Side-chain replacements in a minibinder against RsmD

The target is the 16S rRNA (guanine(966)-N(2))-methyltransferase RsmD from an Omnitrophica bacterium.

Target sequence: MTPDKKYLKMRIIAGEYRGRRIKQPASGETRPTKDRVREAVFNMIAGQVPGAYVLDLFSGSGAYALEALSRGAEKAVMIENDRLCVDAIKENVKVLGAGGRSEVIEADVFGSVEGLNAKKEQFDLIFADPPYKKDMVKKALIIVNHYDILKHIGFFILEHHVDEDIPGIEGNVSLYKQKTYGKTAISVFKKND

Starting binder sequence: MSKEERKKALELFEQFREKQAKIVKEVLKNSEGKSVAEVNKEIAQKKEDFDKLLTPEELEIIAALGKMTEEERKEFVKKN

Co-folded model of the target and the binder:
């Protein structure tokens, strides 16, 4: 038996790694749907990607972070607590040769963000695709809205179920755009001035 | 501002930042069943209660430093 049979493959859409395959842990969504969502996200934030310092929460396969690196982001920090996801991220980083611009953290996501905040780390782009478990979307939005981890003119991109209660927020970020794809929604928040 | 005053301003900002992070952590720990809007409002209220412990001058310093990136804050302290 080969470990590769428990993973799905996704493709980098544009940039340096365009067309390269990456492994994704199995999910209920199809590859074309995931590719379409990721393409739409990067269309919404295209001007912000070159030179960006990227944080990817609940990184899964690293698809958002690795797409950002392919499109000219400077560095990406990928946080994931699921060992299968972490293994996929590490292999994807190795296959793409992205190790010099990547940091992979196998740890509790919210505890890691607290640590990054305490270290005064700041990011131009933050992605989060939390599992569809109670309170995960809430926690992600609240910590980004209230911690000092998003730089000026930065964007926070949150993937969530359409049924999630997403307010316009008051704090460090405001809802900028939202799009739905079946039962999945993408909310893009911008850093307030 | 003298260099000494800028160093003290940054220390004030750092203490404020730490307190804000503690408020967020505490509220989230006790947030089961609350909406995002309810949690955000509770954090805002606790932040406001903490702000009452600060002078208007301290609040102005915090607001000014809060608009900077961390790189800009480092440069602010280093000026002669």

All structures and binding effects described here are computed, and none has been tested by experiment.

1. The first mutant combines V36I and R73F. In binder helix 2, V36 rests against target K138 and P167, while R73 in helix 4 forms a salt bridge with target D148. Predicted affinity is higher, and the mutant replaces the starting design as the reference. I36 keeps the old contacts and also reaches target L141 and I142, while F73 gives up the salt bridge to lie against target K120. An extra methyl group plausibly fills a nonpolar recess, and an aromatic ring suits the aliphatic stem of lysine, but the two contributions cannot be separated.

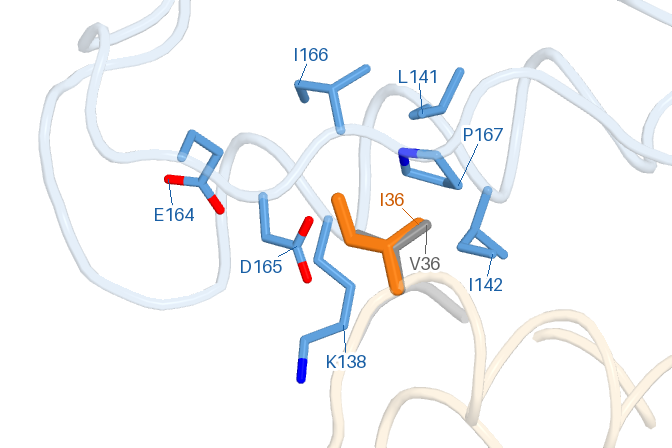
V36I beside target K138, L141, I142 and P167, with the old side chain gray, the new one orange and target residues blue. Only one of the repeated predictions is pictured each time, with dashes for its possible hydrogen bonds; some don't hold up in repeat predictions, and the text doesn't count them.

2. L65Y alters a helix 3 residue that only grazes target K120, and E70A a helix 4 residue that touches target E121 and hydrogen-bonds to the Q122 backbone. The pair is predicted to be damaging. Y65 lies against K120 and A70 still bonds to Q122 through its backbone, but binder I36 and N40 lose contact with target I142. Adding bulk here may disturb the seating of helix 2.

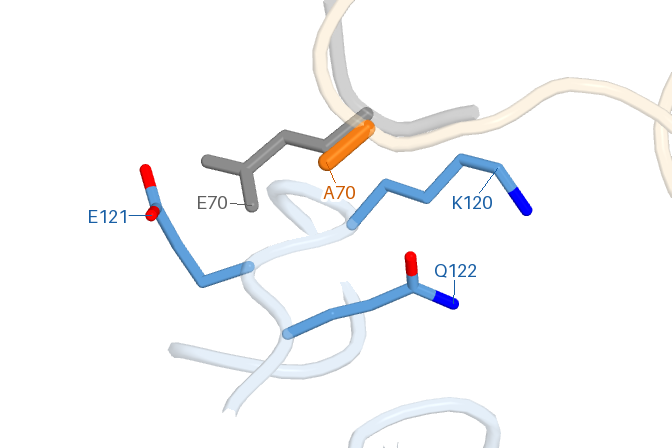
E70A beside target K120, E121 and Q122.

3. K47L replaces a helix 2 lysine hydrogen-bonded to both the side chain and backbone of target H146, and F73Q replaces the ring against target K120. The predicted loss is large. L47 scarcely reaches H146, Q73 has no lasting partner, and the binder shifts, its R17 leaving target N117 and D148 for E114 and A118. Leucine cannot reproduce the lysine's hydrogen bonds, a likely cost, although F73Q may share the responsibility.

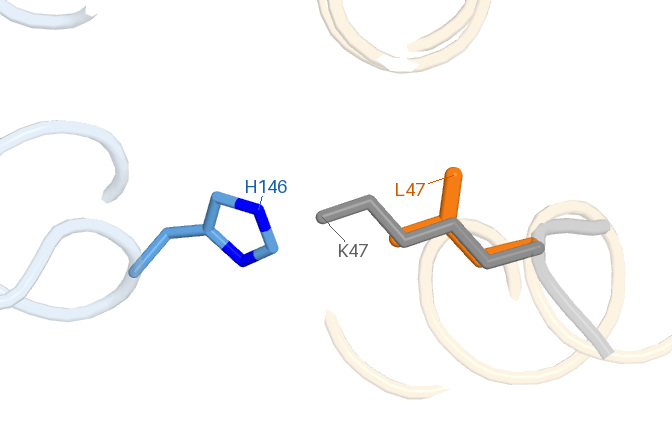
K47L beside target H146, with the old binder laid onto the new pose.

4. The replacements are A21M, in helix 1 against target Y147, and I43V, in helix 2 against target H146. This mutant is expected to be a stronger binder and becomes the reference, with all four replacements carried forward. M21 spreads across target E114, N117, A118 and Y147, while V43 retains H146. The long, flexible methionine appears to cover surface that alanine leaves open, though its effect is not isolated from that of I43V.

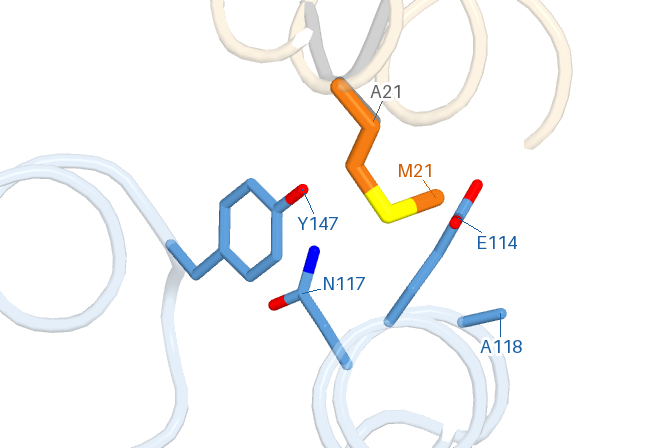
A21M among target E114, N117, A118 and Y147.

5. In helix 4, F73R exchanges the ring on target K120 for the original arginine, and V77A shortens a residue with no persistent target contact. Predicted affinity is lower. Neither new side chain finds a stable partner. Binder E14 gains a salt bridge with K120, but F13 and the backbones of G66 and M68 lose their hold on it, suggesting that F73 helps organize the binder around this lysine.

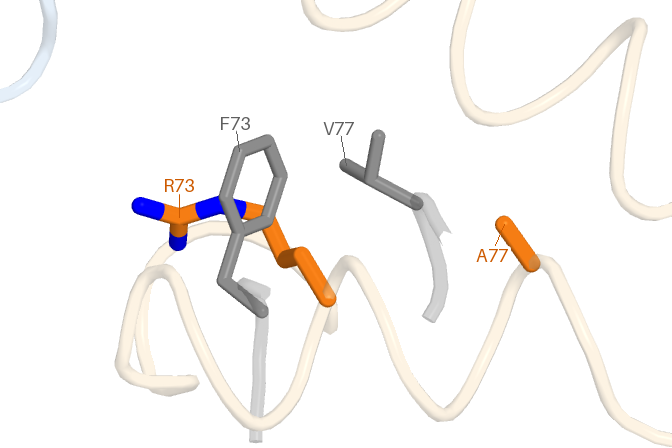
F73R and V77A, with the old binder laid onto the new pose and no target residue near enough to draw.

6. E48A changes a helix 2 residue that does not engage the target. It accompanies E70N, where the glutamate bonds to the target Q122 backbone but sits close to the like-charged E121. Both are predicted to be tolerated, without improving on the reference. A48 remains free, and N70 only brushes target K120 and E121. Relief of repulsion may offset the lost hydrogen bond.

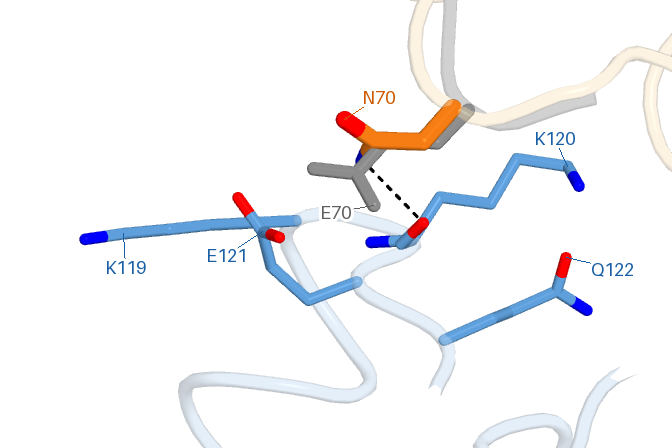
E70N beside target K119, K120, E121 and Q122.

7. E70N is now paired with F73R, altering the contacts with target E121 and Q122 and with K120, respectively. Predicted affinity is essentially unchanged. N70 hydrogen-bonds to the target K120 backbone and contacts Q122, and R73 recovers its salt bridge with target D148. These polar contacts may compensate for the ring, so phenylalanine is not indispensable in every setting.

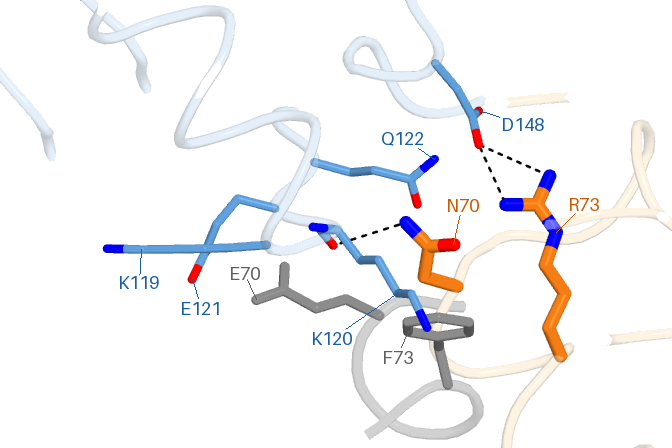
E70N and F73R near target K120, E121, Q122 and D148.

8. A37K lengthens a helix 2 residue that just reaches target P167, while F73R again removes the ring from target K120. The mutant is expected to be a much weaker binder. K37 adds no real contact, and although R73 pairs with target D148, binder F13 and G66 release K120 and M21 loses target A118. The contacts do not explain the size of the loss, but the salt bridge evidently offers no guarantee.

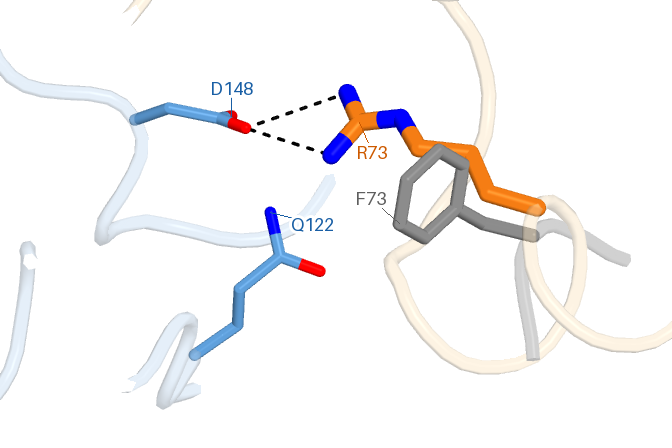
F73R near target Q122 and D148, with the old binder laid onto the new pose.

9. K47T shortens the lysine bonded to target H146, and E70K reverses the charge next to target E121. Together they are predicted to destabilize the complex severely. The binder cannot be placed reliably, so no new contacts can be assigned. Threonine is probably too short to preserve the H146 bonds. Both mutants lacking K47 fare very poorly, although each carries a second replacement.

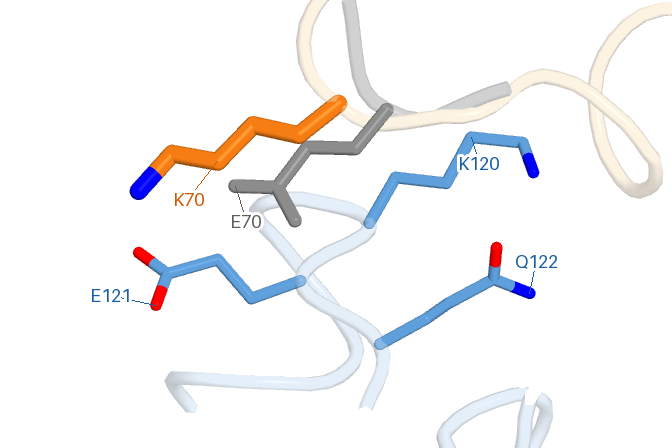
E70K beside target K120, E121 and Q122, with the mutant laid onto the reference pose.

10. R17Q affects a helix 1 arginine that bonds to the backbones of target N117 and A118 and leans on K120. Its partner is E70N, beside target E121 and Q122. The predicted effect is neutral. Q17 keeps the bond to N117 and N70 the bond to Q122, suggesting that an uncharged hydrogen-bond donor can serve at position 17.

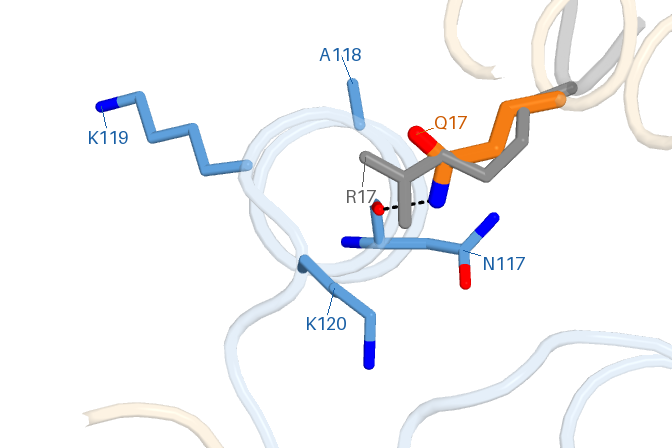
R17Q beside target N117, A118, K119 and K120.

11. I36L and V39Y change neighboring helix 2 residues that both press on target K138 and I142, with I36 also touching P167. Predicted affinity is far lower, and no dependable binding arrangement emerges. This patch may demand a close fit: leucine branches differently from isoleucine, and tyrosine is much larger than valine. Either could be responsible.

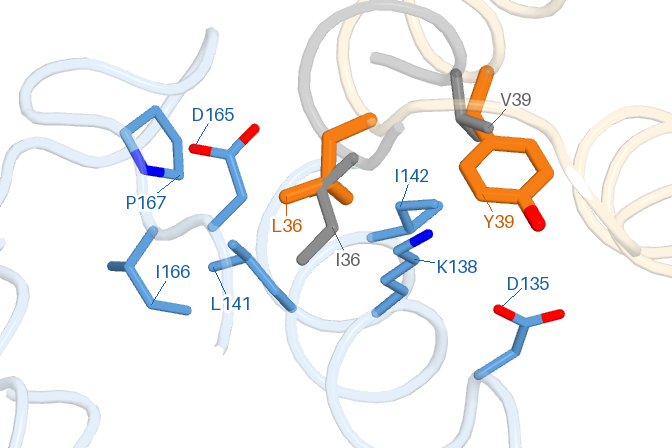
I36L and V39Y near target K138, L141, I142 and P167.

12. E14D shortens a helix 1 residue that has no regular partner in the reference, and A44L enlarges a helix 2 residue at the fringe of target H146. The combination is predicted to be tolerated, and the reference stands. D14 stays unengaged, while L44 settles against target H146 and E170. Binder K47 meanwhile loses its bond to the H146 backbone and I36 trades target I142 for L141, which may cancel any benefit.

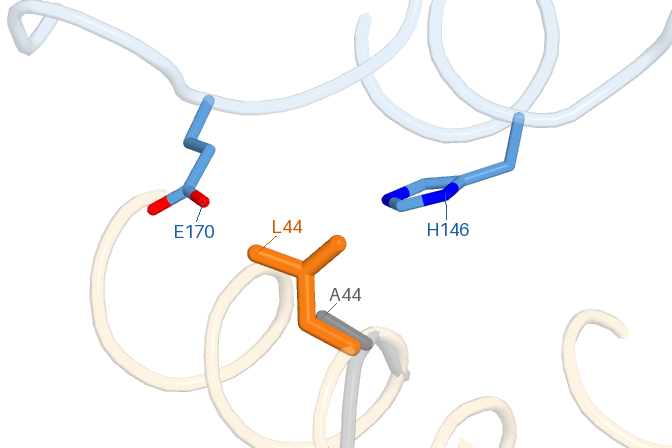
A44L beside target H146 and E170.

13. In helix 1, V24K replaces a valine against target Y147, and K25L a lysine salt-bridged to target E114. The result is a large predicted loss, with the binder's position too uncertain to read contacts from. The likely reason is that the chemistry is inverted at both sites, putting charge against an aromatic ring and a hydrocarbon beside a carboxylate.

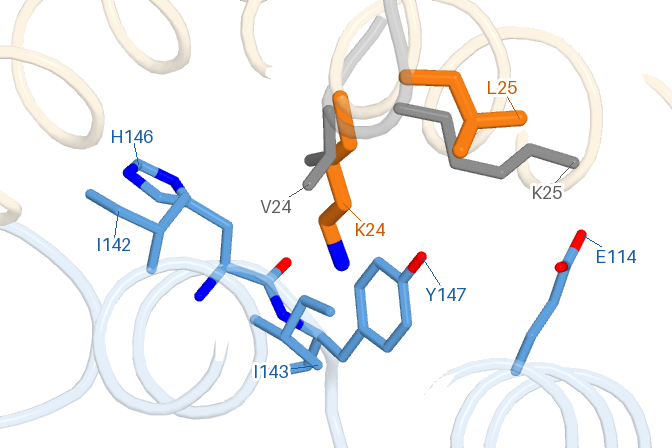
V24K and K25L near target E114, H146 and Y147, with the mutant laid onto the reference pose.

14. K34Y changes a loop residue whose backbone bonds to target K138, and E70R changes the glutamate next to target E121. Predicted affinity is lower. Y34 preserves the backbone bond and R70 forms a salt bridge with E121, so the contacts leave the loss unexplained. As with E70K, offering E121 an opposite charge does not yield a better mutant.

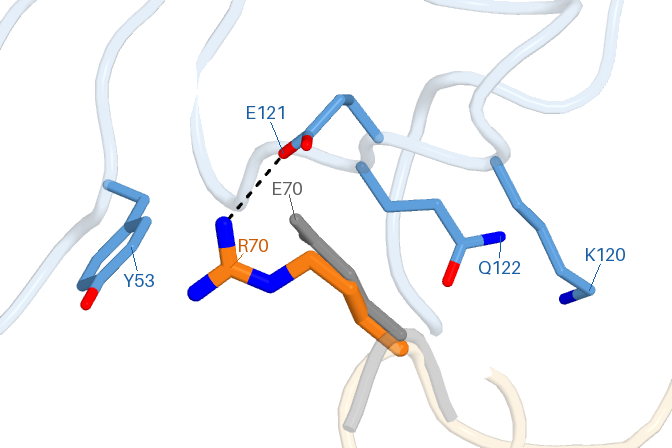
E70R near target Y53, K120, E121 and Q122.

15. F13G removes a helix 1 ring that lies on target K120, and E70L makes the residue beside target E121 and Q122 nonpolar. The pair is predicted to destabilize the complex. G13 loses the target, L70 only skims K119 to E121, and the bonds from binder R17 to target N117 and binder G66 to K120 disappear. Glycine may loosen the helix as well as uncover K120, while leucine cannot hydrogen-bond through its side chain.

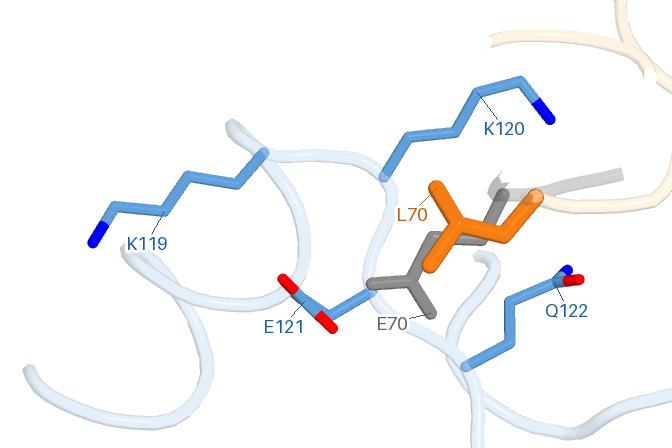
E70L beside target K119, K120, E121 and Q122.

The best design overall is mutant 4, carrying A21M, V36I, I43V and R73F. Its modeled interface is confident, and its predicted affinity is far higher than that of the starting binder.

Final binder sequence: MSKEERKKALELFEQFREKQMKIVKEVLKNSEGKSIAEVNKEVAQKKEDFDKLLTPEELEIIAALGKMTEEEFKEFVKKN

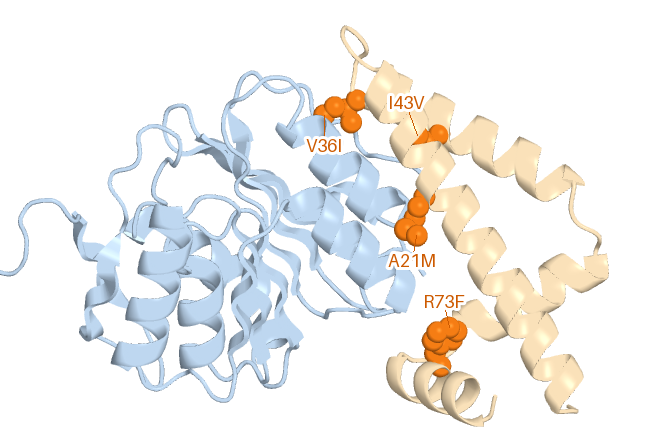
The final complex, with the target pale blue, the binder pale orange and side chains that differ from the start as orange spheres.

The predictions favor a closely fitted nonpolar center: binder L28, I36 and V39 around target I142, a small branched residue at 43 on H146, valine at 24 on Y147, and methionine at 21 extending toward N117 and A118. Around it, they favor lysines at 25 and 47 for target E114 and H146, a hydrogen-bond donor at 17, and the rings of F13 and F73 against target K120. Binder N40, which bonds to target N145, H146 and E170, is never varied. Position 70 accepts glutamate or asparagine, and 14, 44 and 48 appear permissive.

Because the replacements come in pairs, individual assignments remain inferences. With that limit, the predictions argue against removing K47, reshaping 36 and 39, swapping the polarity of 24 and 25, or stripping the rings from K120 without compensation. They also give no support to positive charge at 37 or 70.